Biochemist: A cysteine stands out at this site, in a short loop leading into a helix that carries methionine and arginines. What binds there?

Structural biologist: The candidate is an antibody Fv, and the target is the ICEBs1 excisionase from Eubacteriales. All structures and outcomes here are model predictions, with no experimental check.

Biochemist: The target sequence is: MTGFIRAKEVCELLQCSSAMAYRIIARLNKELESKGYITISGRISKDYLCERMGIKNEQQRGTDSDDQTRHEAD

The starting Fv is: VH: EVQLQQSGAELVKPGASVKLSCTASGFTSDVFIIHWVKQRPEQGLEWIGRIVNLIDNTKYDPKFQGKATITADTSSNAAYLQLSSLTSEDTAVYFCAREVSGLLYWGQGTLVTVSS VL: DIVLTQSPASLAVSLGQRATISCRASESVNFSGVISLHWYQQKPGQPPKLLIYRASNLESGIPTRFSGSGSRTDFTLTINPVEADDVATYYCQQNRNLSLAFGGGTKLEIK

Computed backbone of the complex, before any changes:
């Protein structure tokens, strides 16, 4: 698990404004709270964000890949 | 394999409305960012707008305010484009495209022909 | 809203020669540390096909004769050598704050 990230990193991952990043973080934290997790305002688990938004998390790949043509957002 | 399947071609009369669909499969999440793009015959690509279904948030290019309405149905993993008060200027191919980390995955396009 | 100005609008190139297509953005396309400028090829009756992403990265399955370069506001797609299969319209595209903009397109023909 890659830990928690702030709106700035969410802006980078989603290519969105700060305002949009905060709205997405708040909605995802509401989902997590409904599942019984404790959340931190303005922060989101990077693993959860990537899972929900369909983004490949670099740390989940484990190593550098020889697939040089894959998208960097992985 | 990720896929966006768009609804079939439409032949419609001026003044009518049409609703186009775009259904996603092969994605690992039911959260999506779907854009709609218009292309008139022999012309360029025009962004219409997009929806972020997670927060039910839409944004439109000003040229399409009042013409286009974008909606989503998360349970069917689908987004929709409704075009109202159709004129010959609306004759075009309409593409949907899903944005993932800044990159687009395109549907096949739906031809709408407005003819009397 | 960001505006992409693409030039030329059309280009006729002999087989085996170099084609160069330019895209200028009205402001920097480096958004949140990522260059959000991409190049697409479109043939009649087909959706746009990604060639180059984030200015200079070649998409999987695209021939190495396609390349992209540039930074900030000025970008170039190069096709070298041009082959018959390259007859198409080429678009630059950017996305910023979950919105899209497209260049006007460049039609490439073989002369």
């Amino acid at each position: 698990m890659t830990g928690f990230i702030r709106a700035k990193e969410v802006c980078e991952l989603l290519q969105c404004s700060s305002a949009m990043a905060y709205r997405i973080i708040a909605r995802l934290n509401k989902e997590l709270e409904s599942k019984g997790y404790i959340t931190i305002s303005g922060r989101i688990s990077k693993d959860y964000l990537c899972e929900r938004m369909g983004i490949k998390n670099e740390q989940q790949r484990g190593t550098d890949s020889d697939d040089q043509t894959r998208h960097e957002a992985d | 394999e990720v896929q966006l399947q768009q609804s079939g071609a439409e032949l419609v009369k001026p003044g009518a409305s049409v609703k186009l669909s775009c259904t996603a499969s092969g994605f690992t999440s039911d959260v999506f960012i779907i854009h709609w793009v218009k292309q008139r015959p022999e012309q360029g690509l025009e962004w219409i707008g997009r929806i972020v279904n997670l927060i039910d948030n839409t944004k439109y290019d000003p040229k399409f305010q009042g013409k286009a309405t974008i909606t989503a149905d998360t349970s069917s993993n689908a987004a929709y484009l409704q075009l109202s008060s159709l004129t010959s200027e609306d004759t075009a191919v309409y593409f949907c495209a899903r944005e993932v980390s800044g990159l687009l995955y395109w549907g096949q396009g739906t031809l709408v022909t407005v003819s009397s | 809203d960001i505006v992409l100005t693409q030039s030329p609008a059309s280009l006729a190139v002999s087989l085996g020669q170099r084609a160069t297509i330019s895209c200028r953005a009205s402001e920097s396309v480096n958004f949140s540390g990522v260059i959000s400028l991409h190049w697409y090829q479109q043939k009649p009756g087909q959706p746009p096909k990604l060639l180059i992403y984030r200015a200079s990265n070649l998409e999987s399955g695209i021939p190495t004769r396609f390349s992209g370069s540039g930074s900030r506001t000025d970008f170039t797609l190069t096709i070298n050598p041009v082959e018959a299969d390259d007859v198409a319209t080429y678009y630059c595209q950017q996305n910023r704050n979950l919105s899209l903009a497209f260049g006007g397109g460049t039609k490439l023909e073989i002369k």

I use H: and L: for its heavy and light chains, each numbered sequentially, and leave target residues unprefixed. The parent sequence is the best design so far. We begin with H:R50I, where the arginine grazes Met20. What happens?

Structural biologist: It underperforms badly in silico, and the model cannot place the binder with confidence. So faint a contact does not explain that; the arginine may support the surrounding loops.

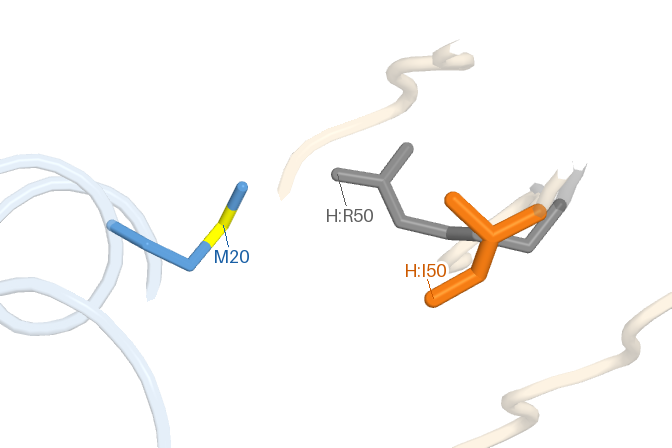
H:R50I overlaid on the parent pose near Met20, with old side chains gray, new ones orange and target residues blue. Each close-up shows one of several predicted models, with close polar atoms joined by dashes; the text counts only contacts that most of the models share.

Biochemist: Next come H:S29I, H:L103Y, L:F31Y and L:S60I. H:Ser29 lies against Arg52 and hydrogen-bonds to its backbone, L:Phe31 rests on Gln15 and Cys16, and the others have no stable contact.

Structural biologist: The predicted effect is strongly negative. L:Tyr31 adds a backbone hydrogen bond to Gln15, but the binder moves, and both H:Ile29 and H:Val31 lose Arg52. That loss may matter, though no edit is isolated.

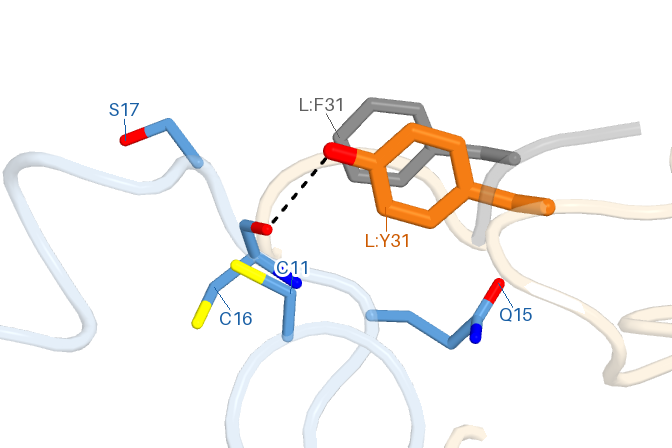
L:F31Y beside Cys11, Gln15, Cys16 and Ser17.

Biochemist: What about H:N57D? This CDR-H2 asparagine only brushes Met20 and Arg23.

Structural biologist: It outperforms the parent sequence in silico and replaces it. The aspartate settles against both residues and forms a salt bridge with Arg23. Adding charge without adding bulk probably outweighs the hydrogen bond that L:Asn97 loses to Ser17.

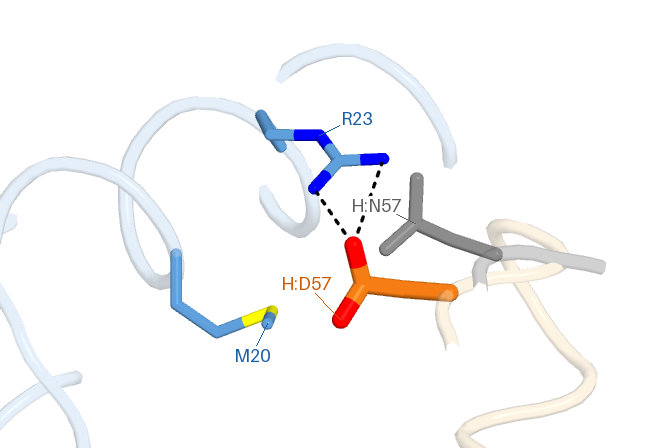
H:N57D with Met20 and Arg23.

Biochemist: Now take H:D30G, H:L54F, H:S101I and L:S28R. H:Asp30 pairs with Arg52, and H:Leu54 contacts Ile24, Arg27 and Leu28. H:Ser101 skims Leu13 and Ile55, while L:Ser28 holds nothing.

Structural biologist: The set is far inferior by the score. H:Ile101 gains packing, but glycine removes the Arg52 salt bridge, and H:Phe54 loses Ile24 and a backbone hydrogen bond to Arg27. Either loss could contribute.

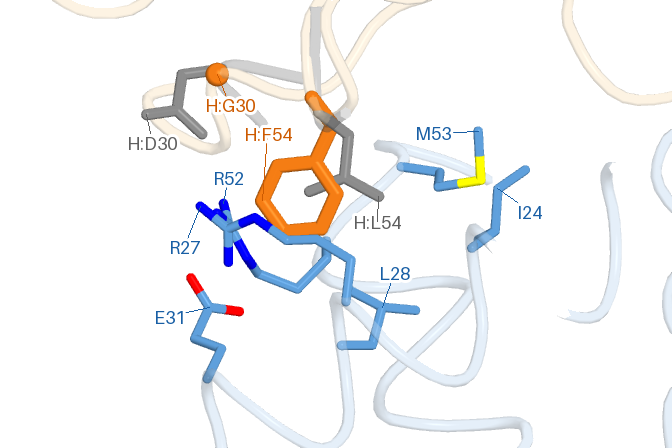
H:L54F and H:D30G near Ile24, Arg27, Leu28 and Arg52.

Biochemist: And L:R96N, in CDR-L3, where the arginine hardly reaches Gln15?

Structural biologist: The predicted effect is positive, and the edit is carried forward. The asparagine makes no lasting contact, so the benefit seems indirect. The binder repositions, H:Ser101 hydrogen-bonds to the Leu13 backbone and L:Asn97 regains its Ser17 bond, although some CDR-H2 packing goes.

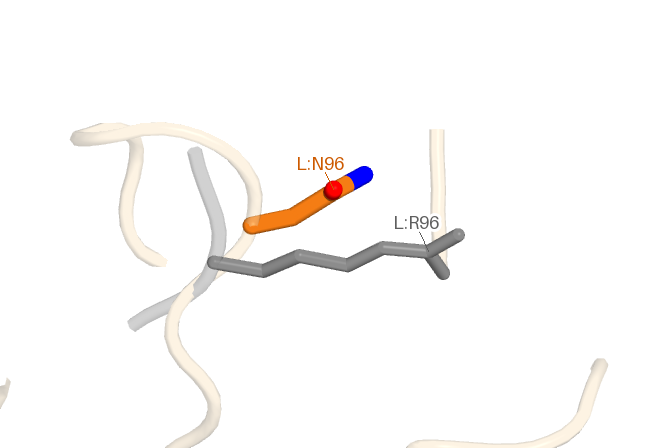
L:R96N, with no target residue close enough to draw.

Biochemist: Consider H:L54E. The leucine lies against Arg27 and Leu28, and its backbone hydrogen-bonds to Arg27.

Structural biologist: By the score it is much inferior, and no reliable pose emerges. Despite the nearby arginine, this spot seems to need nonpolar packing, which a carboxylate supplies poorly.

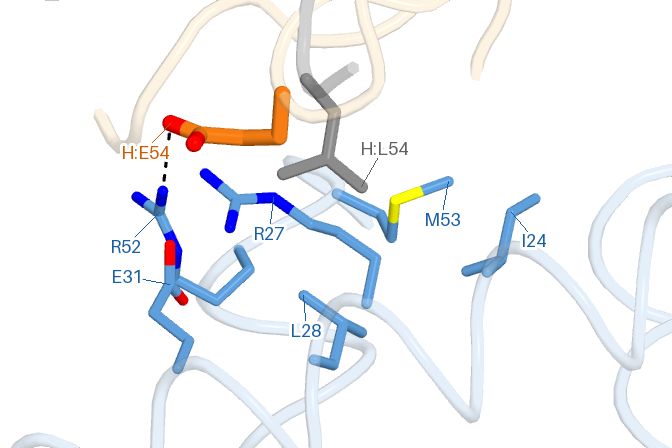
H:L54E among Ile24, Arg27, Leu28 and Glu31.

Biochemist: How does H:E99D fare? This CDR-H3 glutamate just reaches Leu14 and Gln15.

Structural biologist: The predicted effect is neutral, so the parent sequence stays. The shorter acid drops contacts that apparently count for little.

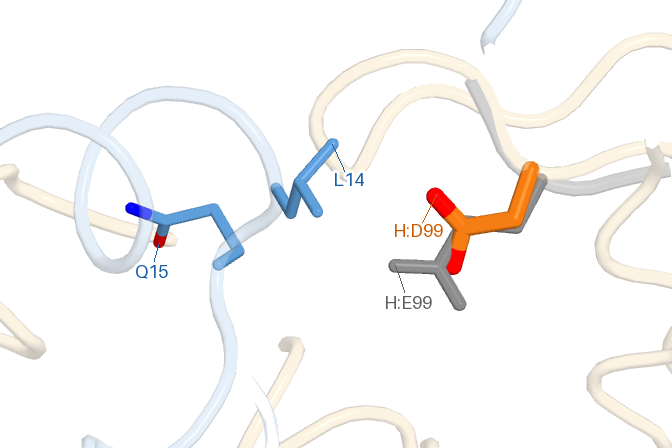
H:E99D near Leu14 and Gln15.

Biochemist: Then there is L:S32A, whose serine sits against Cys11 and Glu12.

Structural biologist: It performs about equally in silico and is not kept. Alanine retains only Cys11, suggesting that the hydroxyl and the Glu12 contact are dispensable.

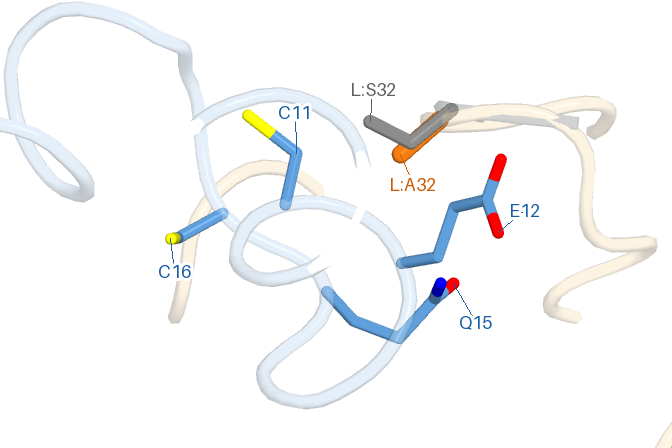
L:S32A beside Cys11 and Glu12.

Biochemist: Another trial combines H:I33T, H:L54V, L:S32Y and L:L98Y. Beforehand, H:Ile33 touches Met53, H:Leu54 touches Arg27 and Leu28, L:Ser32 meets Cys11 and Glu12, and L:Leu98 covers Cys16 and Met20.

Structural biologist: This variant underperforms severely in silico, with no dependable placement. Three nonpolar contacts are shortened or made more polar at once, a plausible cause, but the blame cannot be divided.

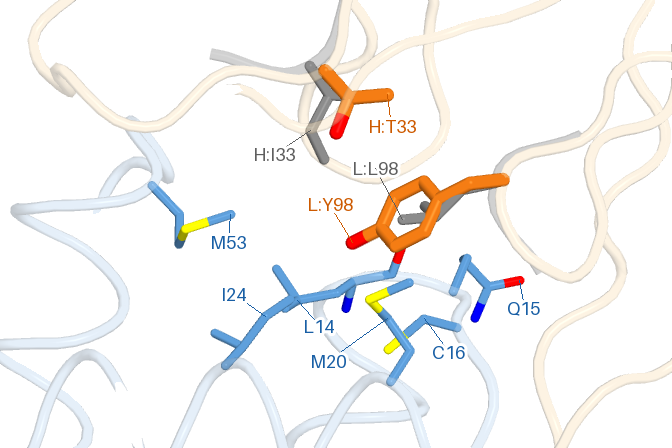
L:L98Y and H:I33T overlaid on the parent pose, near Cys16, Met20 and Met53.

Biochemist: What does L:F31H do? The phenylalanine leans on Gln15 and Cys16.

Structural biologist: It is level by the score and is left behind. Histidine only grazes Gln15, while H:Tyr105 picks up Ala73. The original ring's packing seems not to be essential.

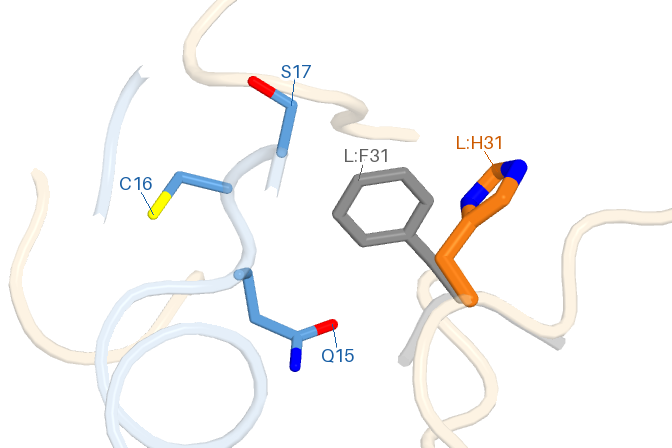
L:F31H with Gln15, Cys16 and Ser17.

Biochemist: Now H:L54A, again at the leucine against Arg27 and Leu28.

Structural biologist: Here the predicted effect is sharply negative. The backbone hydrogen bond to Arg27 survives, but the packing disappears and the binder shifts. With the glutamate result, this suggests that the leucine side chain itself matters.

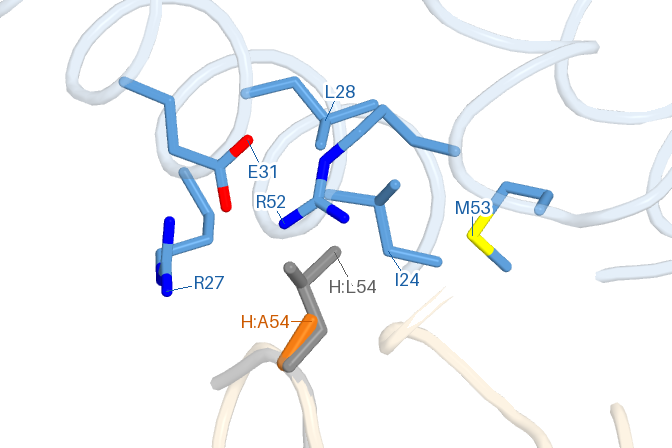
H:L54A facing Ile24, Arg27 and Leu28.

Biochemist: Next are H:I34L, H:V52F, H:E99L and L:L98F. H:Ile34 and H:Val52 have no persistent contact, H:Glu99 brushes Leu14 and Gln15, and L:Leu98 rests on Cys16 and Met20.

Structural biologist: The combination is superior by the score and becomes the parent sequence. H:Phe52 reaches Met20, Ile24 and Met53, and L:Phe98 spans Leu14, Cys16, Met20 and Ile24. Neither new leucine holds the target, and the pose adjusts, shedding some packing elsewhere. The two rings probably cover this hydrophobic patch more fully, though no single edit can take the credit.

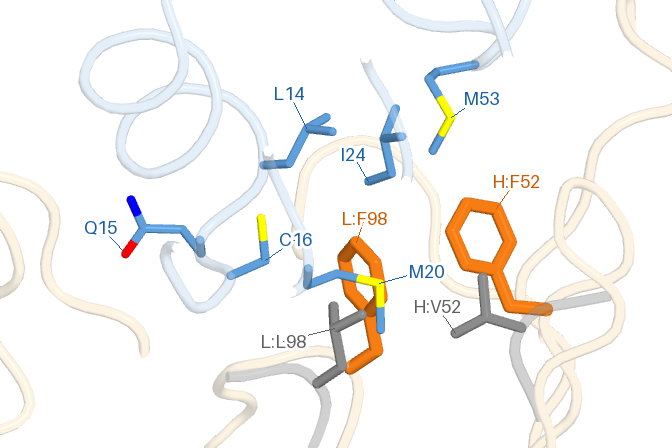
L:L98F and H:V52F around Leu14, Cys16, Met20, Ile24 and Met53.

Biochemist: What of H:F27L, H:V31W, H:L103D and L:F98W? H:Phe27 has no regular partner, H:Val31 touches Arg52, H:Leu103 touches Arg70, and L:Phe98 covers that patch.

Structural biologist: Together they underperform by a wide margin in silico. Both tryptophans hydrogen-bond to the target backbone, and H:Asp103 pairs with Arg70. Yet the binder moves, H:Ser29 loses its Arg52 bond and H:Leu54 leaves Leu28. The larger rings may displace more useful contacts.

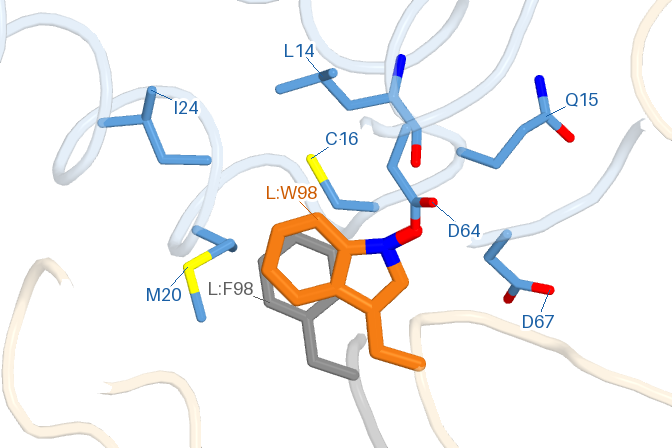
L:F98W near Leu14, Cys16, Met20 and Ile24.

Biochemist: And H:V100I, where the valine skims Gly54, Ile55 and Thr69?

Structural biologist: The score is essentially unchanged, as is the parent sequence. Isoleucine still only skims Gly54 and Ile55, so its extra carbon seems to find nothing to fill.

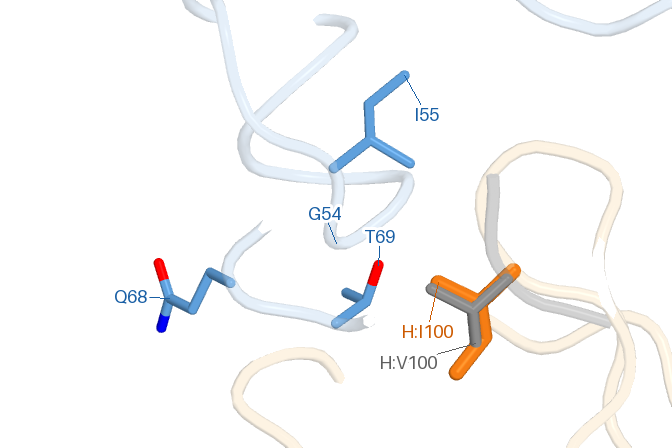
H:V100I near Gly54, Ile55 and Thr69.

Biochemist: How about L:N96H? The asparagine now lightly touches Gln15.

Structural biologist: It ties in silico and is not adopted. Histidine packs against Gln15 and hydrogen-bonds to its backbone and side chain. Such bonds may merely replace those with water.

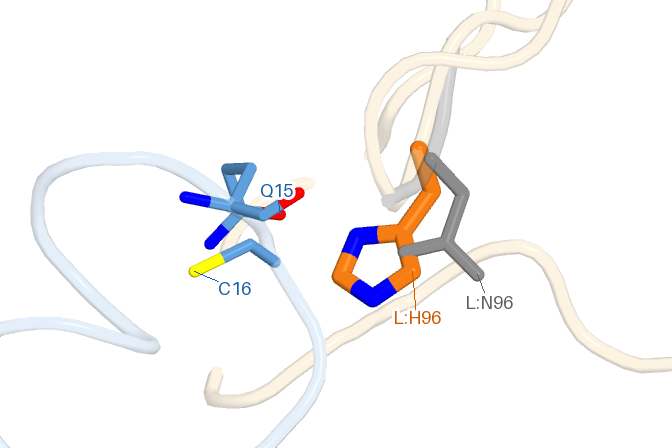
L:N96H beside Gln15 and Cys16.

Biochemist: Take H:F27S, H:D30Q, H:Y105L and L:N97T. H:Phe27 holds nothing, H:Asp30 pairs with Arg52, and H:Tyr105 grazes Thr69 and Arg70. L:Asn97 lies along Cys16 and Ser17, hydrogen-bonding to Gln15 and Ser17.

Structural biologist: The predicted effect is negative. The salt bridge goes, the pose changes, and L:Thr97 trades the asparagine's network for packing and a backbone bond at Leu14. Either polar loss might be responsible.

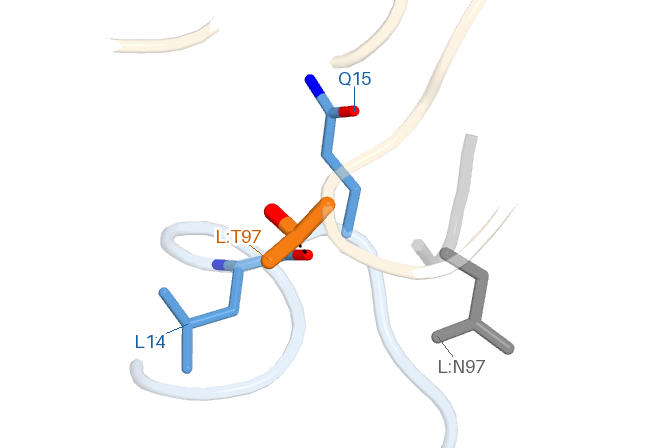
L:N97T near Leu14 and Gln15, with the parent binder overlaid on the new pose.

Biochemist: Then come H:T28D, H:V31Y, H:S101Q and L:N97R. H:Thr28 brushes Gly54, H:Val31 touches Arg52, H:Ser101 brushes Ile55 and Lys56, and L:Asn97 has its Gln15 and Ser17 bonds.

Structural biologist: They are greatly inferior by the score. H:Tyr31 hydrogen-bonds to Arg27, Glu31 and Arg52, but the binder shifts, H:Asp30 loses its salt bridge, and L:Arg97 keeps only packing against Ser17. The same two polar anchors fail again, suggesting their importance without separating them.

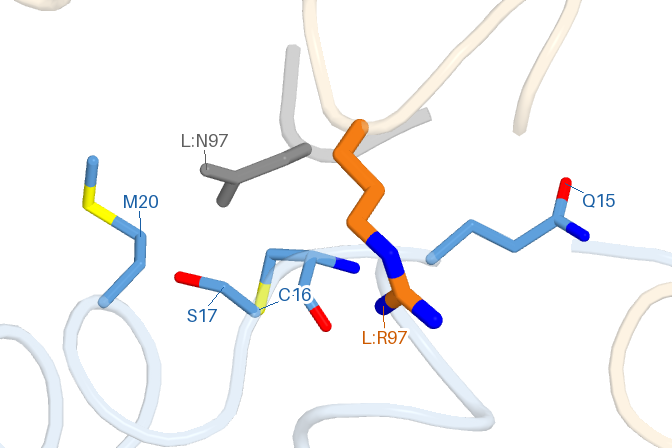
L:N97R with Gln15, Cys16, Ser17 and Met20.

Biochemist: And H:T28K alone, at the threonine that brushes Gly54?

Structural biologist: The predicted effect is negligible, and it is not retained. Lysine merely grazes Ala73, consistent with a peripheral position.

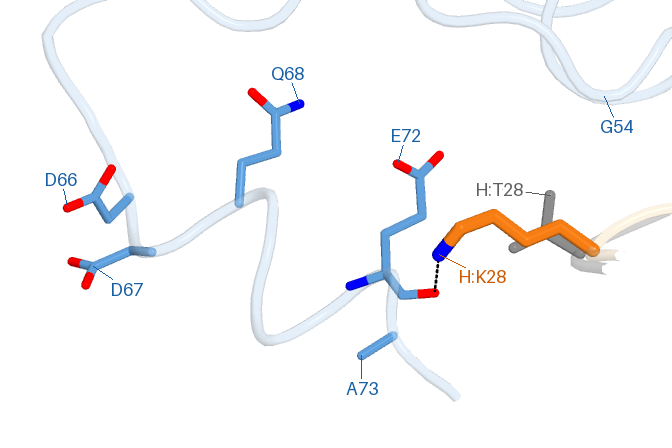
H:T28K near Gly54 and Ala73.

Biochemist: Which design is best overall?

Structural biologist: The one carrying H:I34L, H:V52F, H:N57D, H:E99L, L:R96N and L:L98F. It far outperforms the start in silico, with a confidently predicted interface.

Its sequence is: VH: EVQLQQSGAELVKPGASVKLSCTASGFTSDVFILHWVKQRPEQGLEWIGRIFNLIDDTKYDPKFQGKATITADTSSNAAYLQLSSLTSEDTAVYFCARLVSGLLYWGQGTLVTVSS VL: DIVLTQSPASLAVSLGQRATISCRASESVNFSGVISLHWYQQKPGQPPKLLIYRASNLESGIPTRFSGSGSRTDFTLTINPVEADDVATYYCQQNNNFSLAFGGGTKLEIK

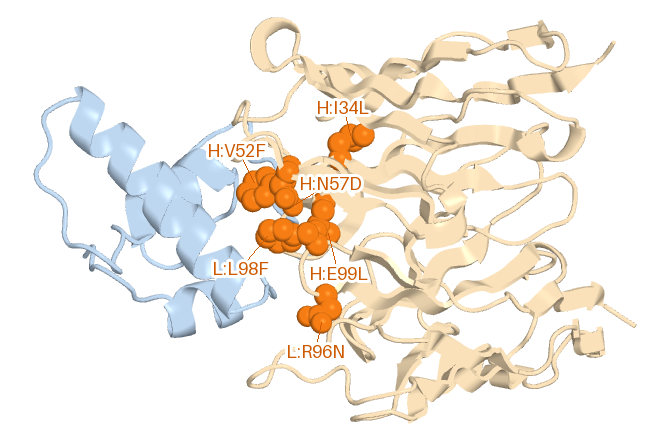
The whole final complex, with the target pale blue, the binder pale orange and changed side chains as orange spheres.

Biochemist: So what does this target want from a binder?

Structural biologist: The predictions favor a hydrophobic center bordered by polar anchors. H:Phe52 and L:Phe98, supported only as part of a group, cover the patch around Met20 and Ile24. H:Ile55 adjoins them, and H:Leu54 lies against Arg27 and Leu28. Acids meet the arginines: H:Asp57 at Arg23, H:Asp30 at Arg52 and the untested L:Glu59 at Arg70. Small polar side chains bond to exposed backbone, H:Ser29 at Arg52 and L:Asn97 at Ser17.

The predictions argue against shrinking or charging H:Leu54 and against swapping H:Arg50 for isoleucine. Less directly, they discourage bulky rings at H:Val31 and replacing H:Asp30 or L:Asn97. Extra hydrogen bonds bring no assured gain, especially when existing anchors are lost.